Researcher: The target is a bacterial SCP-like extracellular protein: MHRIIHRSVAVVLCLCGAVAGGQSTVPGNTGSRVIPSDAQSALDFQNAKRHDVGAPPLQWSVQLAGVAQSWANHLAADENCRLVHTTGGHYGENLFGGAGRPYTALDAAQDWYSEIAQFHYGVLTGSNWSATGHYTQMVWRSTTSVGMGRATCPNGWIVIVAEYDPPGNYIGQKPY

The starting nanobody, numbered sequentially, is: EVQLVESGGGLVQAGGSLRLSCVASGIGSNLYYAAWYRQPPGNERDWVATILSWGTDYADSVKGRFTVSRDNAKNTLYLQMNSLEPEDTATYYCWDFDLKIWGQGTLVTVSS

Folding the sequences together gives this model.
Amino acid sequence: MHRIIHRSVAVVLCLCGAVAGGQSTVPGNTGSRVIPSDAQSALDFQNAKRHDVGAPPLQWSVQLAGVAQSWANHLAADENCRLVHTTGGHYGENLFGGAGRPYTALDAAQDWYSEIAQFHYGVLTGSNWSATGHYTQMVWRSTTSVGMGRATCPNGWIVIVAEYDPPGNYIGQKPY
Amino acid sequence: EVQLVESGGGLVQAGGSLRLSCVASGIGSNLYYAAWYRQPPGNERDWVATILSWGTDYADSVKGRFTVSRDNAKNTLYLQMNSLEPEDTATYYCWDFDLKIWGQGTLVTVSS
């Protein structure tokens, strides 16, 4: 029985994650298949973690969510849910995929954040990016906007895409 | 379920070459952003090389000797290892960045 560990969760109650200023509100039309309550939860989670490192909060972008949704739809329709990144794009991009339950945008953000356990603050290199690059994009100081999309695949997988603008994860730079 | 399987390891004399392969299989597999790591006997896993859509990066100890590449049609990651040294002796693992999964490993032994 060799299951890929789903991007499930050691659920941690983040009781001290209350956002102090810089609160961002997701519009009722998110721009994607991510429903507004999930988009808000995923945004609040990321902004709580950005606050922890002194990075300014992200704003939800309907336009980025549309880009993320178009890519999620492409992965579902054309890639058999393979987690293929966009090429030539101008945005940072985090991808999540899994099966077995109805994964949400919040689940994806929590999975990306879990990389903090391997994170050592410093200049981004191939070494540390390969271990923690989803986390460093989430907390990248100069990134101001995020949008997320979600698609369910014919094979039962769910893919979740986040697009970040300005992009982060420049090799040779620090995330904050 | 996605699995990564490395192959191509073995015994080689110092100065020799090997090419390792890592094949991804299963629903959702891709090895699009990926890395090679190695674990010398009795030691922790060390980063070796990373491949991204826009480039590659290498540990200082292998620069100029090792080359990482990918064949998207075969869903396969490669590590070409030239000018092997005894210090390169390790179990080599591939890593899929987005799925956060490891392969099973392939042993490389470099004799002096």

Modeller: All structures and effects here are computed, not measured by experiment.

Researcher: Does mutating the binder's Ser29 to Lys and Tyr32 to Met help or hurt binding?

Modeller: It hurts, in the prediction. In CDR1, Ser29 grazes the target's Arg82, and Tyr32 rests against its Val84 and His85. The candidate has no reliable placement, and neither mutation can be blamed alone.

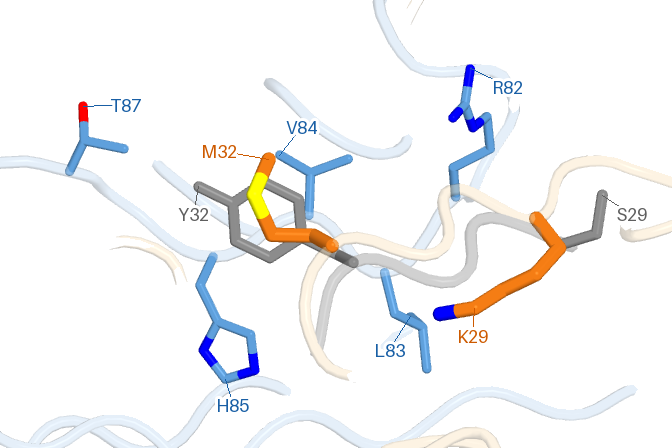
Ser29 to Lys and Tyr32 to Met, overlaid on the earlier pose near Arg82, Val84 and His85, with old side chains gray, new ones orange and target residues blue. These views use one predicted model apiece and draw its polar contacts as dashes; the text counts only contacts that most of the models share.

Researcher: Is a candidate with Tyr32 to Val and Lys100 to Pro worse than the starting design?

Modeller: Yes, it is predicted to be far worse, with no dependable pose. Besides the Tyr32 ring, it gives up CDR3's salt bridges from Lys100 to the target's Asp111 and Glu115, which proline cannot make. Either loss could matter.

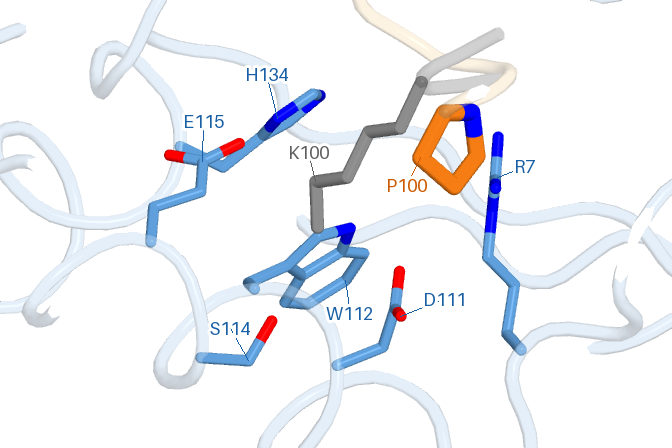
Lys100 to Pro, overlaid on the earlier pose near Asp111 and Glu115.

Researcher: If I mutate Leu52 to Ile, does binding go down?

Modeller: No, predicted binding goes up, making this the current lead. Both side chains lie against the target's Trp129 from CDR2. The pose shifts, and the binder's Asn30 stops leaning on Arg82. Isoleucine's branching may fit better, but the contacts don't explain the gain.

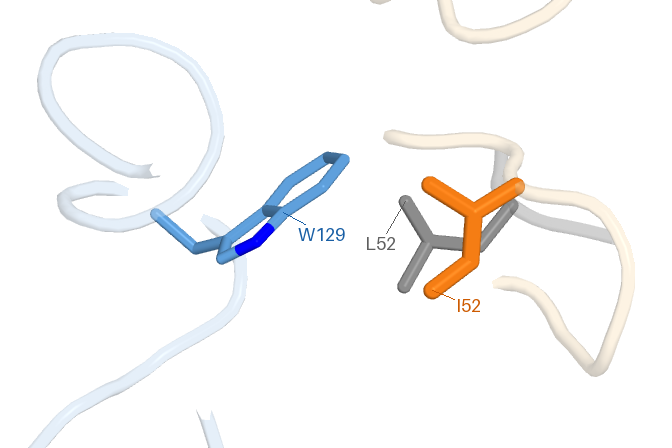
Leu52 to Ile beside the target's Trp129.

Researcher: Is Ser29 to Gly a gain or a loss?

Modeller: Seemingly a loss in predicted binding. In the current lead, Ser29's backbone hydrogen-bonds to the target's Arg82, whereas glycine only brushes it, perhaps because the loop loosens. The binder's Asn30 regains its packing on Arg82, but Lys100 loses a hydrogen bond to the target's Ser114.

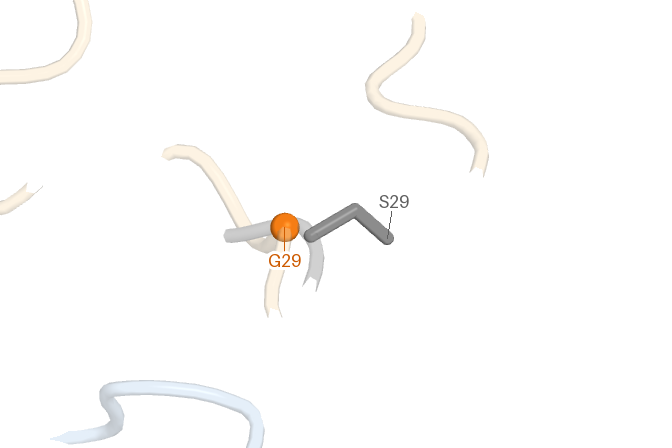
Ser29 to Gly, with no target residue near enough to draw.

Researcher: True or false: Asn30 to Pro favors binding.

Modeller: False; it is predicted to disfavor it. Asn30 nestles against the target's Leu83 and hydrogen-bonds to its backbone. Proline, which has no hydrogen to donate, keeps no lasting contact, and the Lys100 bond to Ser114 goes too.

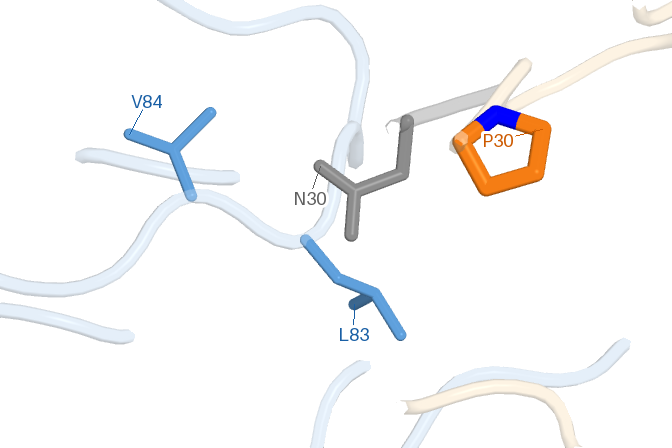
Asn30 to Pro near the target's Leu83 and Val84.

Researcher: Would Gly28 to Leu bind better or worse than the current lead?

Modeller: Much worse, as modelled. Gly28 skims the target's Asn80 to Leu83 loop. Leucine adds packing on the target's Cys81, Gly97 and Trp157, and a backbone bond with Leu83. However, the binder's Val2 and Leu99 lose Trp157, and its Ile27 loses Asn155. The bulk seems to displace its neighbors.

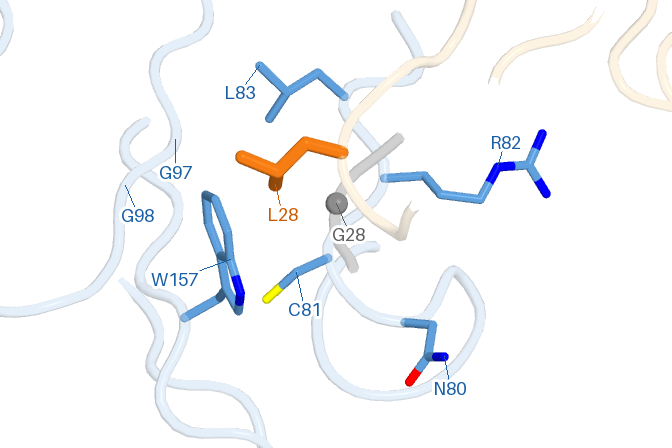
Gly28 to Leu among the target's Cys81, Leu83, Gly97 and Trp157.

Researcher: Do Ser29 to Asp and Phe97 to Trp together help or hurt?

Modeller: They hurt predicted binding badly, leaving no credible pose. Ser29 has its backbone bond to Arg82, while Phe97 in CDR3 sits against the target's Trp129, Ser130, Gly133 and His134. Tryptophan may be too large there, but the aspartate could equally be responsible.

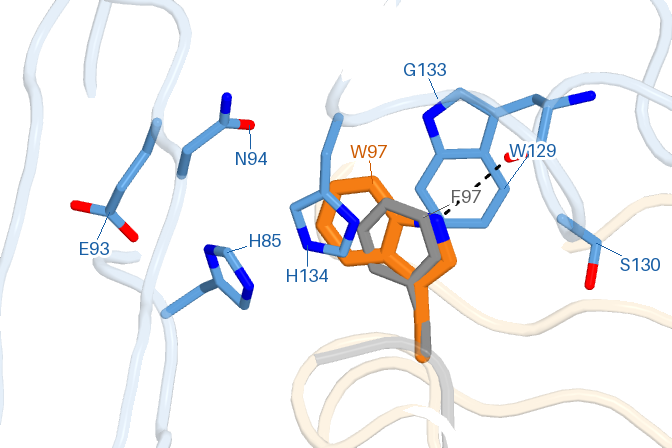
Phe97 to Trp near the target's Trp129, Ser130, Gly133 and His134.

Researcher: Is Tyr33 to Ser worse than the current lead?

Modeller: Yes, far worse by prediction, and the complex becomes uncertain. This CDR1 tyrosine touches both His85 and Trp129 on the target, a span serine is probably too short to cover.

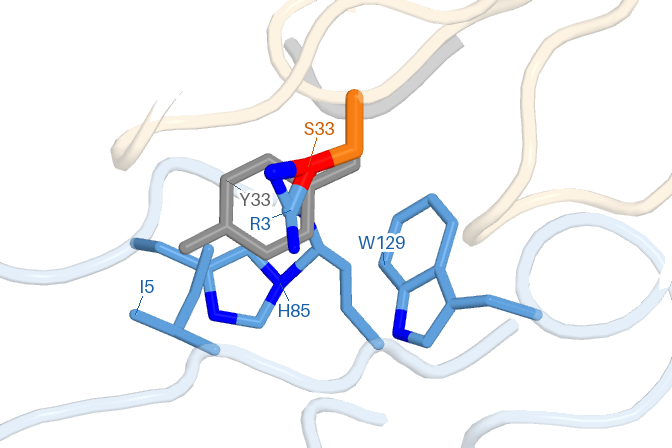
Tyr33 to Ser near the target's His85 and Trp129.

Researcher: If I mutate Tyr33 to Arg instead, does binding go down?

Modeller: Yes, predicted binding drops sharply, again without a trustworthy pose. Arginine has length, so reach alone seems insufficient. The target's His85 and Trp129 apparently favor an aromatic partner.

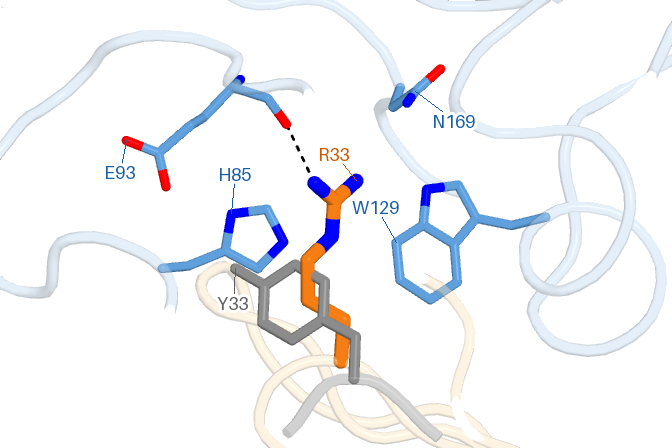
Tyr33 to Arg near the target's His85, Glu93 and Trp129.

Researcher: Is Ile27 to Ser with Phe97 to Tyr a gain or a loss?

Modeller: A large predicted gain, and it becomes the current lead. Tyr97 keeps phenylalanine's packing and adds a hydrogen bond to the target's His134 backbone. In CDR1, Ser27 gives up isoleucine's contact with Asn155 but stays against Trp157, bonding through its side chain instead of its backbone. The binder's Asn30 and Leu31 gain backbone bonds to Arg82, and Tyr32 now leans on it. The credit can't be divided between the mutations.

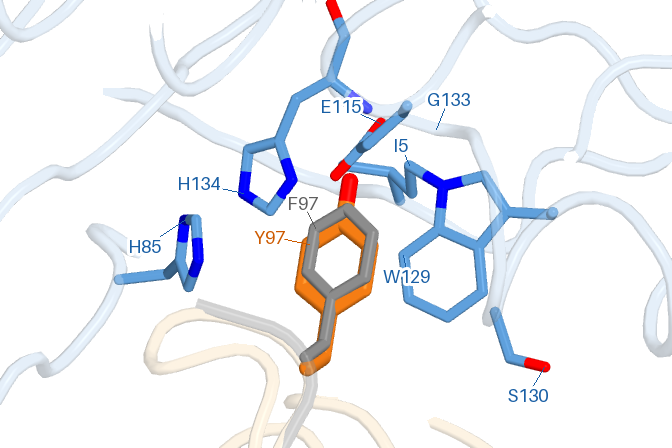
Phe97 to Tyr near the target's Trp129, Gly133 and His134.

Researcher: True or false: Tyr97 to Lys favors binding.

Modeller: False; the prediction strongly disfavors it. Lysine forms a salt bridge with the target's Glu115 and bonds to the Ser130 and Ala131 backbones, while the binder's Asp57 gains contact with Gly126. But the Gly133 packing and His134 backbone bond disappear, and CDR1's hold on Arg82 and Trp157 loosens. New polar contacts apparently can't replace a well-fitted ring.

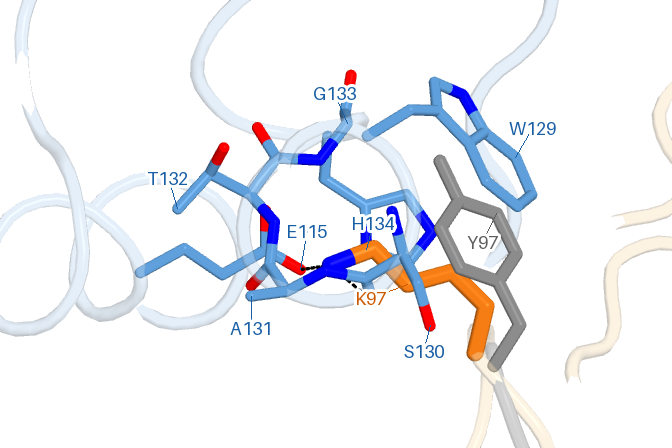
Tyr97 to Lys near the target's Glu115, Ser130, Ala131 and His134.

Researcher: Would Ser53 to Asp bind better or worse?

Modeller: Neither; it is predicted to be about the same, so the current lead stays. Either residue at this CDR2 position only grazes the target's His85, Thr86 and Thr87, so the charge probably has little to act on.

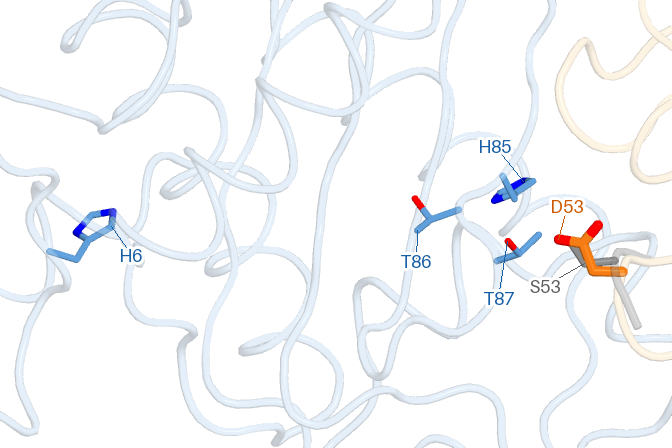
Ser53 to Asp near the target's His85, Thr86 and Thr87.

Researcher: Does Thr50 to Ala help or hurt?

Modeller: It helps predicted binding and is carried forward. Thr50 in CDR2 rests on the target's Trp129, while alanine merely brushes Ser130. The binder's Trp54 now reaches Trp129 and Ile171, and framework Trp47 replaces Tyr37 in bonding to Ser130. The binder's Tyr32 and Asp98 lose packing on the target's Arg82 and Leu95, respectively. The smaller side chain may let the tryptophans settle closer.

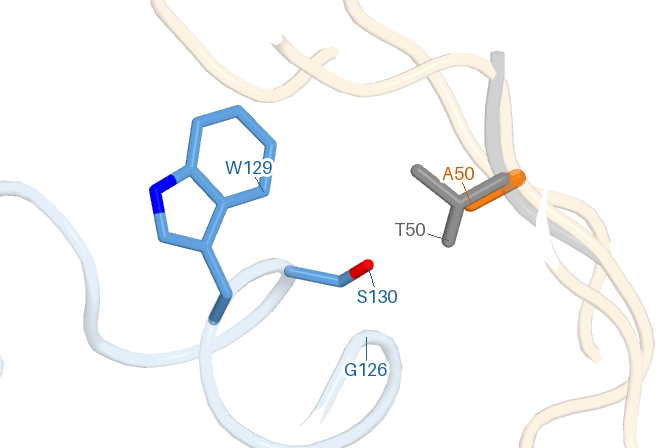
Thr50 to Ala near the target's Gly126, Trp129 and Ser130.

Researcher: Is Gly28 to Ser worse than the current lead?

Modeller: No, they're comparable in the prediction, and glycine stays. Serine turns glancing contacts into hydrogen bonds with the target's Asn155 and Asn80 backbone, and touches Cys81 and Trp157. A small residue seems to fit, though the added contacts bring no clear benefit.

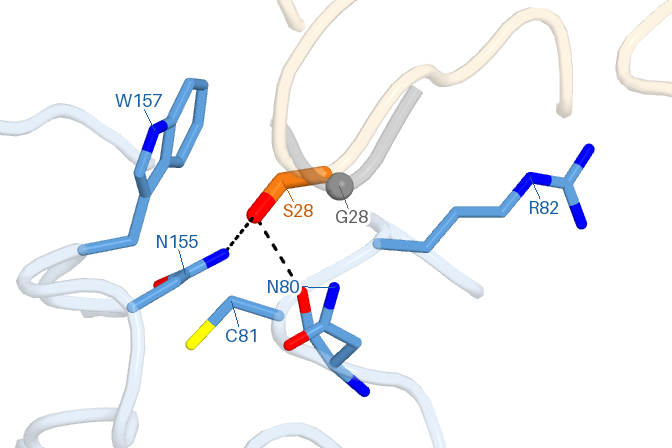
Gly28 to Ser near the target's Asn80, Cys81, Asn155 and Trp157.

Researcher: If I introduce Gly28 to His and Asn30 to Leu, does binding go down?

Modeller: Yes, predicted binding falls steeply. Histidine bonds to the target's Asn80, Asn155 and Trp157, but the binder's Ser27 loses Trp157. Leu30 trades asparagine's bonds to Arg82 and Leu83 for packing on Arg82 and Val84, and Leu31's backbone bond goes too. Crowding at 28 and lost bonding at 30 are both plausible causes.

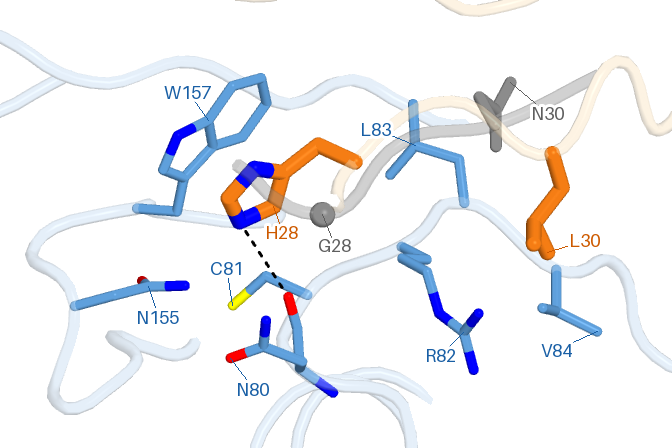
Gly28 to His and Asn30 to Leu near the target's Arg82, Leu83, Asn155 and Trp157.

Researcher: Is Asp98 to Gly a gain or a loss?

Modeller: A heavy predicted loss, with no convincing pose. Asp98 in CDR3 lies against the target's Leu83 and His85 and hydrogen-bonds to His85 and His134. Glycine removes that bridge between the histidines and may also slacken the loop.

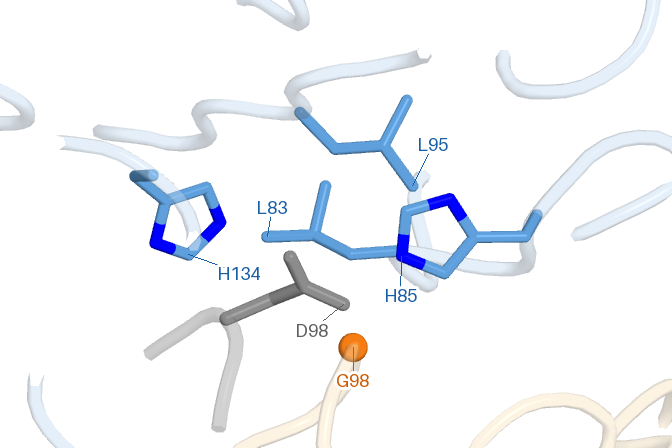
Asp98 to Gly near the target's Leu83, His85 and His134.

Researcher: Which design is best overall?

Modeller: The one combining Ile27 to Ser, Thr50 to Ala, Leu52 to Ile and Phe97 to Tyr. It is predicted to bind far better than the start, with a confidently modelled interface: EVQLVESGGGLVQAGGSLRLSCVASGSGSNLYYAAWYRQPPGNERDWVAAIISWGTDYADSVKGRFTVSRDNAKNTLYLQMNSLEPEDTATYYCWDYDLKIWGQGTLVTVSS

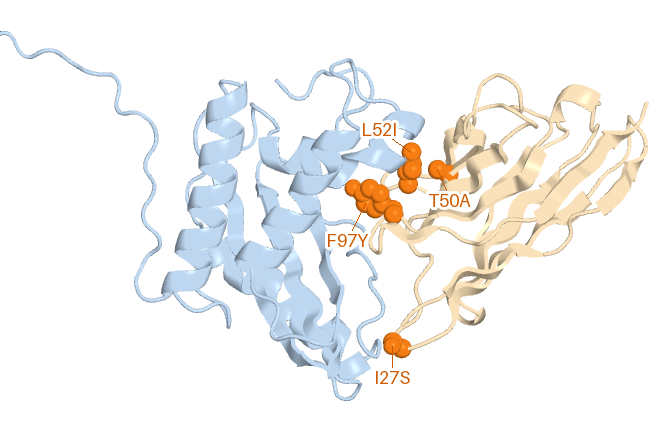
The final complex, with the target pale blue, the binder pale orange and the mutated side chains as orange spheres.

Researcher: What does this target want from a binder?

Modeller: The predictions favor aromatic rings around the target's His85, Trp129 and His134, from the binder's Tyr33 and Tyr97, with Asp98 linking the histidines. In CDR2, they favor a small residue at 50 and isoleucine at 52, with Trp54 against Trp129. In CDR1, they favor glycine or serine at 28, and Asn30 bonding to the target's Arg82 and Leu83.

Ser27 against Trp157 also looks suitable, though it appears only alongside another mutation. The same caution applies to keeping Tyr32, and Lys100 opposite the target's Asp111 and Glu115.

The predictions argue against bulk at 28, glycine at 29 or 98, proline at 30, and replacing the rings at 33 or 97 with long basic side chains. New contacts are a poor bargain when they cost neighboring residues theirs.